Student: How does a minibinder grip a mostly nonpolar patch of helix and strand that has polar groups along its edges? The target is an XRE family transcriptional regulator from Corynebacterium, possibly just one domain of it.

Target sequence: MTVNEKRGGDSVSYAVKVKREQMNELRRLTRKNETEMAKTIGVSRGTYRRAMEGENVSAAFIAGASLGFQVPFDSLFYTVETATKQAA

Starting binder: MTLDEWLKKFEKDPEKRRKLVRYIDSAIRNAKGLGSGAPLSEKFLIDIMAVMFEKVYGKKKGKIILKDFKKFLKSLQ

Here is the predicted structure of the unmutated complex.
Amino acid sequence: MTVNEKRGGDSVSYAVKVKREQMNELRRLTRKNETEMAKTIGVSRGTYRRAMEGENVSAAFIAGASLGFQVPFDSLFYTVETATKQAA
Amino acid sequence: MTLDEWLKKFEKDPEKRRKLVRYIDSAIRNAKGLGSGAPLSEKFLIDIMAVMFEKVYGKKKGKIILKDFKKFLKSLQ
Repeated sequence: MTVNEKRGGDSVSYAVKVKREQMNELRRLTRKNETEMAKTIGVSRGTYRRAMEGENVSAAFIAGASLGFQVPFDSLFYTVETATKQAA
Repeated sequence: MTLDEWLKKFEKDPEKRRKLVRYIDSAIRNAKGLGSGAPLSEKFLIDIMAVMFEKVYGKKKGKIILKDFKKFLKSLQ
């Protein structure tokens, strides 16, 4: 029996983006400026700004935000599918 | 084995463990299609956890925990 072991068979191109409204609310509640938000996340200010403008975010951005603000993934991020799922 | 039971191997403080479990569980659920939007790929989930474990436990211990986390994920499938 040959099982399709390749995770590439379920290769979904994904992008993760910031929930802009939620991130802005978090900034207001924590009373941080843009530079302080970026520092808390562990990214450059430019990287933070591009994320707030809709650019895809990295694993480092996600982990840094989740740890720095102590919030679950769904609080600040959402995932968009950019390719067709392939079921094996 | 639950995520809490697994994480007890590396994090003995119940309050810190509970917080980490909430984040990690949310990410695992998202990868299973139970979150908002499209599911996270398993690869991206692992990438996120790699950074998280490194930040919390340092490079050396973080890598050890990540390796064990990959085994844990396989046990859920």

Tutor: It must cover the nonpolar surface without burying polar groups unpartnered. Here the binder's helix 3 lies against target A59, I62, A63 and L67, helix 2 meets target P72 and F73, and the loop between them reaches target Y14 and T79. Every structure and binding effect we discuss is computed, not measured. Replacements are always in the binder, and each design is compared with its parent, the best so far.

Student: Take F to M at position 44 and M to A at position 49, in helix 3. F44 touches target V16, S58, A59 and I62; M49 has no steady contact.

Tutor: Predicted affinity increases greatly, and this becomes the parent. M44 keeps target V16 and A59, A49 stays clear, and helix 2 gains contacts with target Q70, P72 and F73. Flexible methionine may let the binder settle better, though either replacement could be responsible.

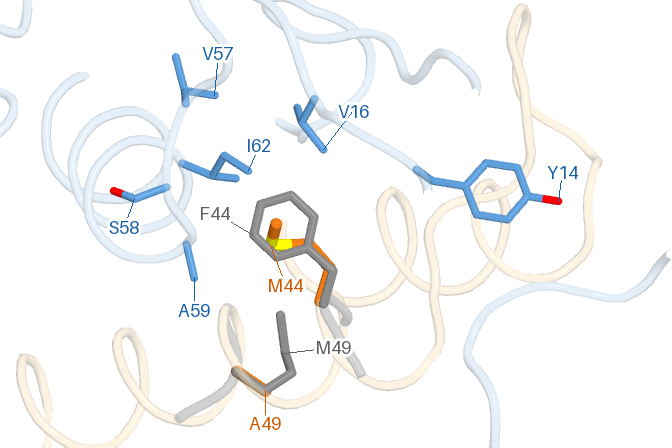
F to M at position 44 and M to A at position 49, with target V16, A59 and I62; close-ups show old side chains gray, new ones orange and target residues blue. Throughout, dashed lines are the polar contacts of just the one model drawn; only those that persist from model to model count as bonds in the text.

Student: What about N to R at position 30 and S to D at position 36? N30, in helix 2, rests on target F73; loop residue S36 grazes target K19.

Tutor: The design is superior by the score, so both carry forward. R30 lies against target T79, while D36 has no steady partner. Arginine's reach may help, but the pair is not separated.

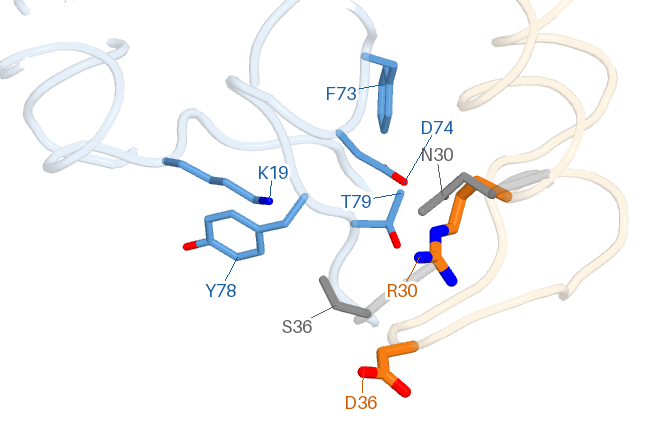
N to R at position 30 and S to D at position 36, with target K19, F73 and T79.

Student: And A to D at position 38 with V to T at position 51? A38 touches target Y14, T79 and V80, with a backbone hydrogen bond to T79. V51, in helix 3, covers target A60 and A63.

Tutor: Predicted affinity is far lower. D38 keeps only packing on target T79, and T51 only A63. Both put polar groups where nonpolar ones fitted, probably a costly exchange.

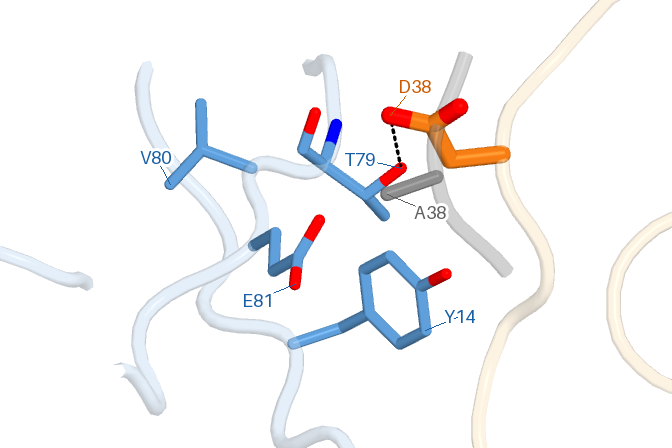
A to D at position 38, with target Y14, T79 and V80.

Student: Consider Y to D at position 23 and L to P at position 40. Y23, in helix 2, contacts target L67, Q70 and V71; loop residue L40 contacts target F73 and T79.

Tutor: This is predicted to be severely damaging. No reliable pose emerges, so the new contacts are unknown. Losing two large hydrophobic side chains is a plausible cause.

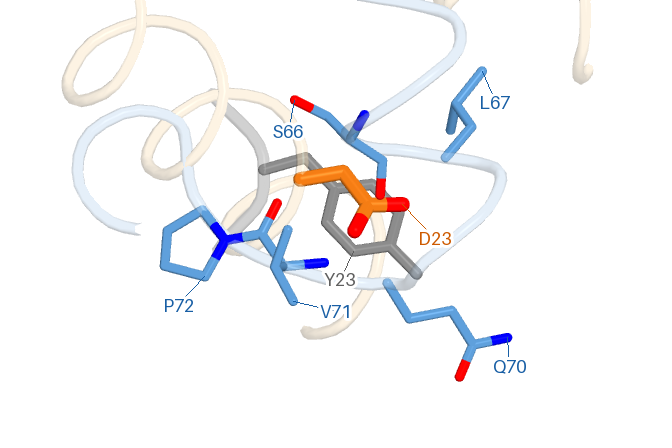
Y to D at position 23, laid onto the parent's pose, with target L67, Q70 and V71.

Student: How about G to V at position 37 and I to V at position 48? G37, in the loop, brushes target T79; I48, in helix 3, sits on target A59, I62 and A63.

Tutor: Predicted affinity decreases sharply. V37 has no steady contact, and V48 keeps the same partners. Binder S26 loses its hydrogen bond to the target D74 backbone. The loop may need glycine's freedom, or valine may underfill position 48.

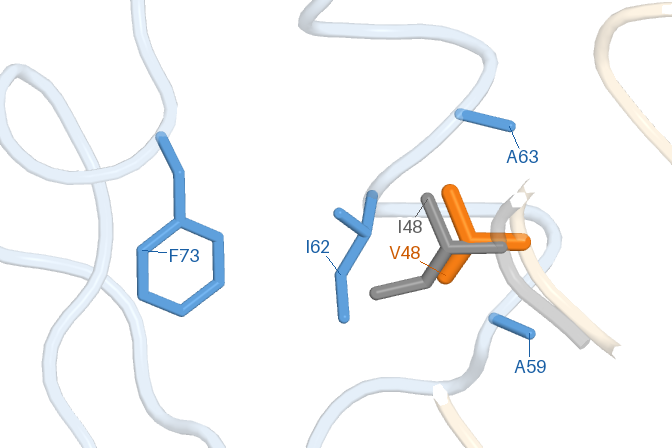
I to V at position 48, with target A59, I62 and A63.

Student: Suppose we pair R to K at position 30, which touches target T79, with I to L at position 48, over target A59, I62 and A63.

Tutor: The result is far inferior by the score. K30 still meets target T79; L48 leaves target A63 and picks up M1 and F73. Binder S26 again loses its bond to D74. Leucine's different branching may disturb the fit, though lysine could contribute.

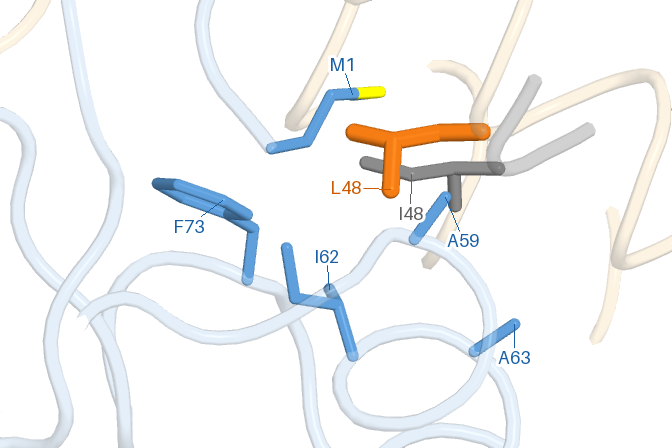
I to L at position 48, with target M1, A59, I62, A63 and F73.

Student: What of A to S at position 38 and L to I at position 40? A38 lies on target Y14, T79 and V80, and L40 on target F73 and T79.

Tutor: Predicted affinity is lower. S38 retains the backbone bond but loses target V80, and I40 only skims target V16, F73 and T79. The loop seems to pack less snugly.

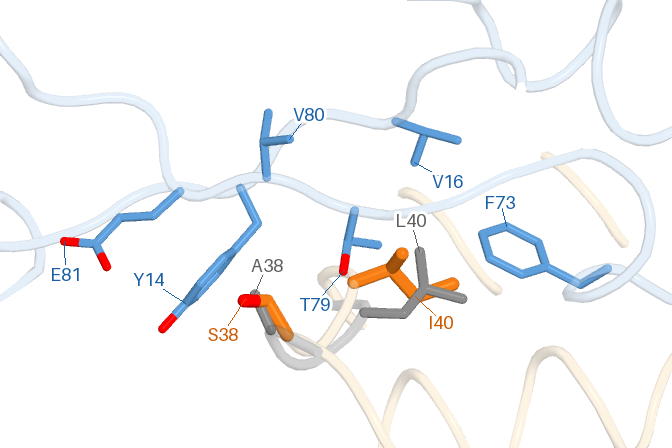
A to S at position 38 and L to I at position 40, with target Y14, F73, T79 and V80.

Student: Then R to N at position 22 and P to A at position 39? R22, in helix 2, grazes target Q70, V71 and P72; loop residue P39 rests on target Y14.

Tutor: Together they are predicted to be very damaging. N22 only brushes target P72, A39 still meets target Y14, and binder I48 loses target A63. Proline's rigidity may have been holding the loop in shape.

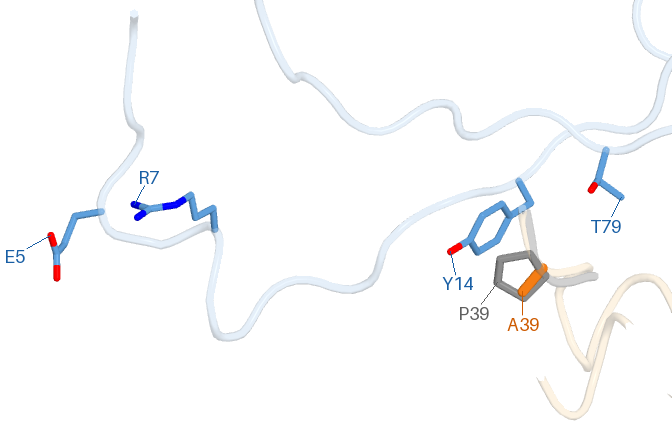
P to A at position 39, with target Y14 and T79.

Student: Take A to Y at position 38 and M to W at position 44. A38 touches target Y14, T79 and V80; M44 touches target V16 and A59.

Tutor: Predicted affinity falls a long way. Yet Y38 adds target E81, while W44 adds target V3, S58, I62 and a hydrogen bond to the Y14 backbone. The extra contacts do not explain the loss; the big rings may crowd the site.

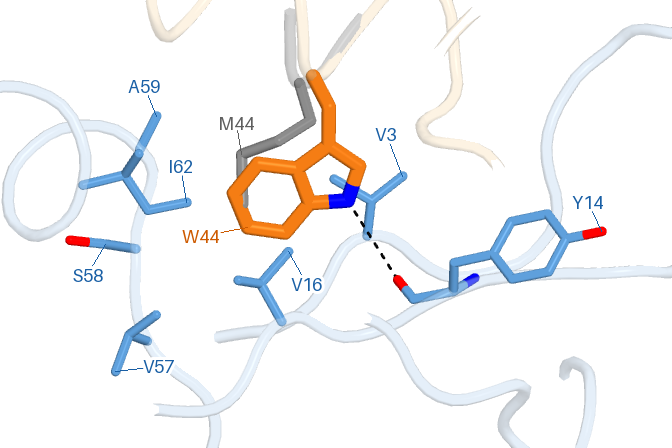
M to W at position 44, with target V3, Y14, V16, A59 and I62.

Student: What happens with K to V at position 19 and Y to R at position 23, in helix 2? K19 grazes target Q70; Y23 covers target L67, Q70 and V71.

Tutor: By the score, it is much inferior. V19 has no steady partner. R23 hydrogen-bonds to the target backbone at S66 and Q70 but leaves L67. Those bonds may be a poor substitute for a ring against leucine.

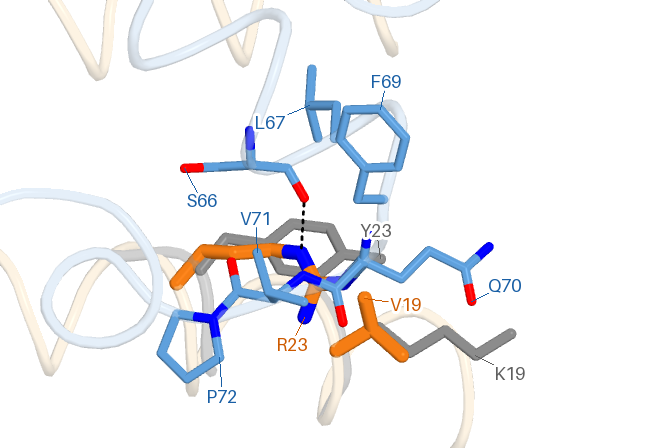
Y to R at position 23 and K to V at position 19, with target S66, L67, Q70 and V71.

Student: And M to F at position 44 with I to V at position 48? M44 meets target V16 and A59, and I48 target A59, I62 and A63.

Tutor: Predicted affinity is much lower. F44 regains target S58 and I62, and V48 keeps the same partners. Both designs with V48 fare badly, suggesting isoleucine's extra carbon matters, but neither tests it alone.

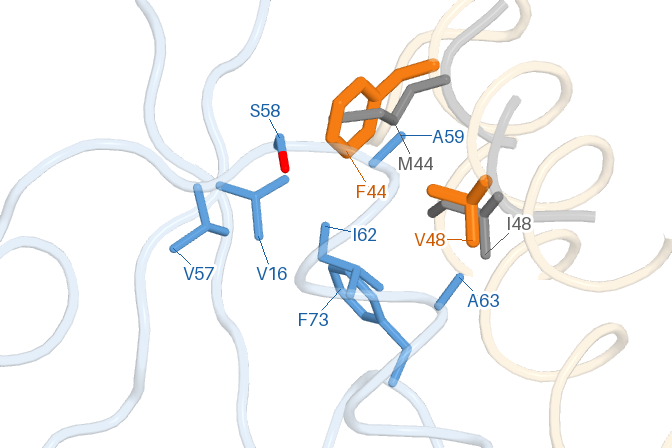
M to F at position 44 and I to V at position 48, with target V16, A59, I62 and A63.

Student: Consider R to K at position 22 and M to Y at position 52. R22 skims target Q70, V71 and P72; M52, in helix 3, lies on target A63 and L67.

Tutor: A large decrease in affinity is predicted. K22 only grazes target P72, and Y52 trades target A63 for S66 while keeping L67. A rigid ring may follow this helix less well than methionine.

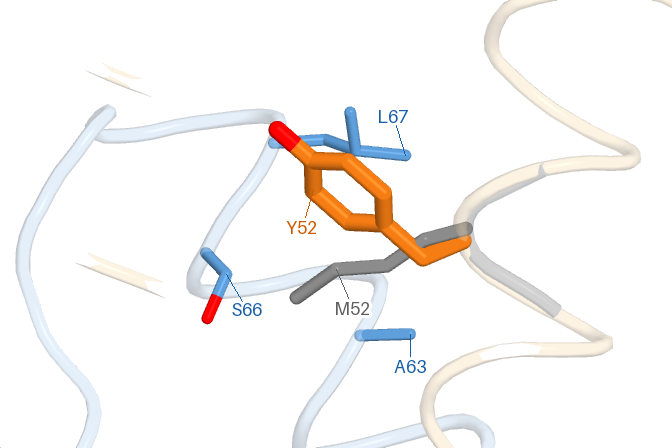
M to Y at position 52, with target A63, S66 and L67.

Student: How about P to L at position 39, against target Y14, and K to V at position 55, in helix 3 against target L67?

Tutor: The pair is predicted to be highly damaging. Both keep their partners, but binder S26 loses its bond to target D74, and binder R30 leaves target T79. Again, removing proline may loosen the loop.

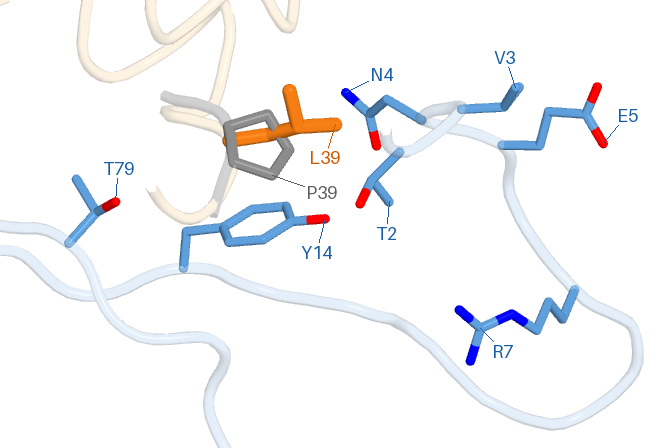
P to L at position 39, with target R7, Y14 and T79.

Student: What about D to E at position 4, in helix 1, and L to E at position 34, in the loop? Neither has a steady target contact.

Tutor: They are predicted to be tolerated, with essentially no change, so the parent stays. Neither glutamate engages the target, which probably explains why.

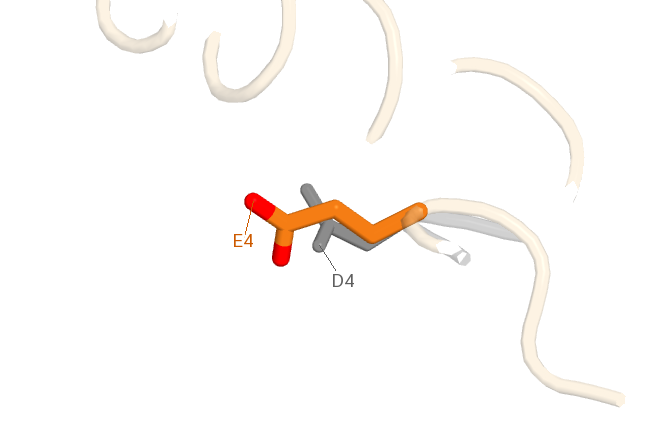
D to E at position 4, with no target residue close enough to draw.

Student: Take S to Y at position 26 and L to N at position 40. S26, in helix 2, touches target P72 and hydrogen-bonds to the F73 and D74 backbone; L40 covers target F73 and T79.

Tutor: Predicted affinity drops steeply. Y26 lies against target F73 and D74 without those bonds, N40 just brushes target Y14, and binder A38 loses its backbone bond to T79. Both the small hydroxyl and the nonpolar cover are probably missed.

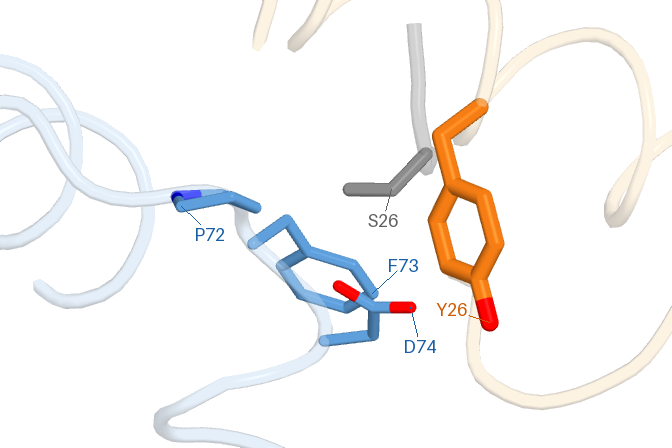
S to Y at position 26, with target P72, F73 and D74.

Student: And R to Y at position 22 with R to Q at position 30? R22 grazes target Q70, V71 and P72, while R30 touches target T79.

Tutor: This is predicted to be advantageous and becomes the parent. Y22 settles against target P72, Q30 contacts target F73 and hydrogen-bonds to T79, and binder A38 gains target E81. Aromatic rings pair well with proline, and glutamine offers both packing and bonding, so either may help.

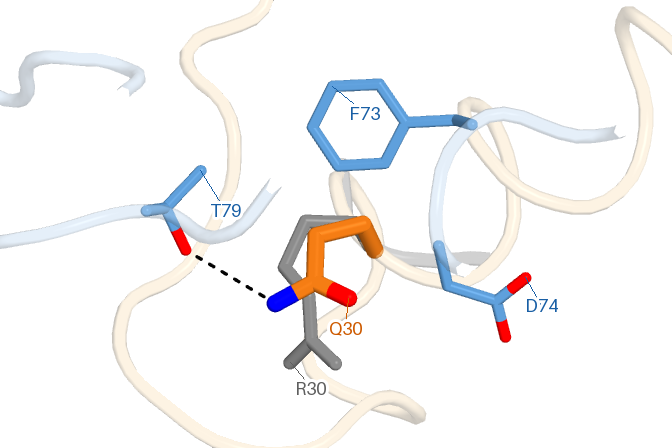
R to Q at position 30, with target F73, D74 and T79.

Student: What of D to E at position 36 and D to P at position 47? D36 brushes target T79; D47, in helix 3, brushes target A59.

Tutor: The design is far inferior by the score. E36 has no steady contact and P47 meets target M1, while binder M44 loses target A59 and binder I48 loses A63. Proline, lacking a backbone NH, probably distorts the helix.

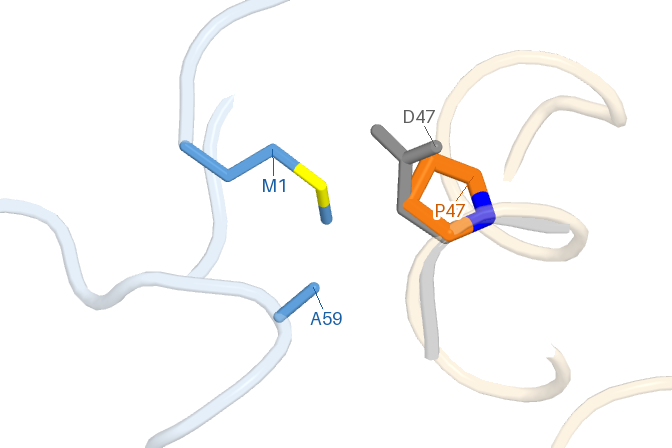
D to P at position 47, with target M1 and A59.

Student: Suppose we take Y to R at position 22 and Y to D at position 23. Y22 rests on target P72, and Y23 on target L67 and Q70.

Tutor: Predicted affinity decreases. R22 touches target Q70 and P72 and bonds to the Q70 backbone, but D23 reaches only target S66. As with the earlier replacements at 23, losing the ring is a likely cost.

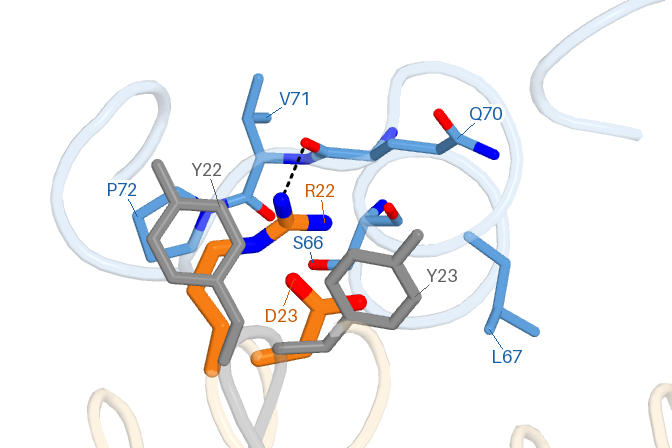
Y to D at position 23 and Y to R at position 22, with target S66, L67, Q70 and P72.

Student: And A to V at position 38 with M to E at position 44? A38 contacts target Y14, T79, V80 and E81; M44 contacts target A59.

Tutor: Predicted affinity is far lower. V38 keeps the backbone bond but stops packing on target T79 and V80, and E44 only skims target Y14 and I62. Valine may be too bulky, and a charge probably suits this nonpolar spot poorly.

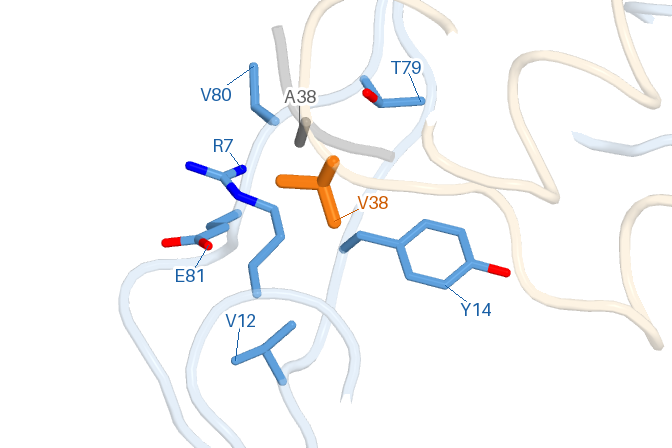
A to V at position 38, with target Y14, T79, V80 and E81.

Student: Which design is best overall?

Tutor: The one combining binder Y22, Q30, D36, M44 and A49. Its predicted affinity is far higher than the start's, and its modelled interface is confident.

Final binder: MTLDEWLKKFEKDPEKRRKLVYYIDSAIRQAKGLGDGAPLSEKMLIDIAAVMFEKVYGKKKGKIILKDFKKFLKSLQ

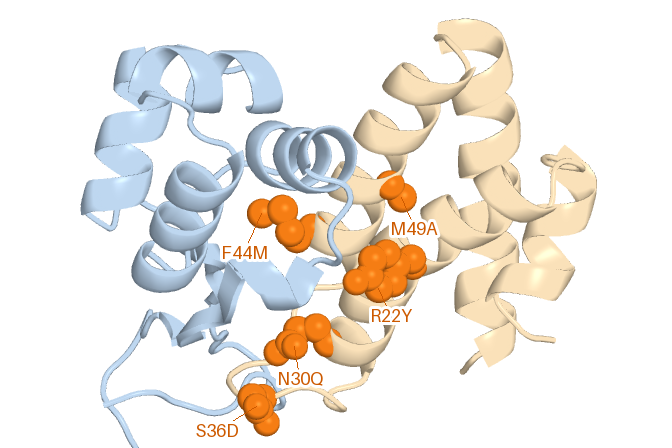
The final complex, with the target pale blue, the binder pale orange and side chains that differ from the start as orange spheres.

Student: What does this target want from a binder?

Tutor: Since replacements came in pairs, individual preferences are inferences. In helix 3, the predictions favor fitted aliphatic side chains, M44, I48, V51 and M52, along target A59 to L67, with K55 and V56 also covering L67. In helix 2, they favor rings at 22 and 23 against target P72 and L67, small S26 bonding to target D74, and Q30 bonding to target T79. In the loop, they favor small A38 with its backbone bond to target T79, rigid P39 on target Y14, and L40 on target F73.

They disfavor charges at 23, 38 and 44, bulky rings at 26, 38, 44 and 52, and proline within helix 3. Nor do they reward extra contacts as such: a salt bridge from binder R30 to target D74 keeps appearing in designs with lower predicted affinity.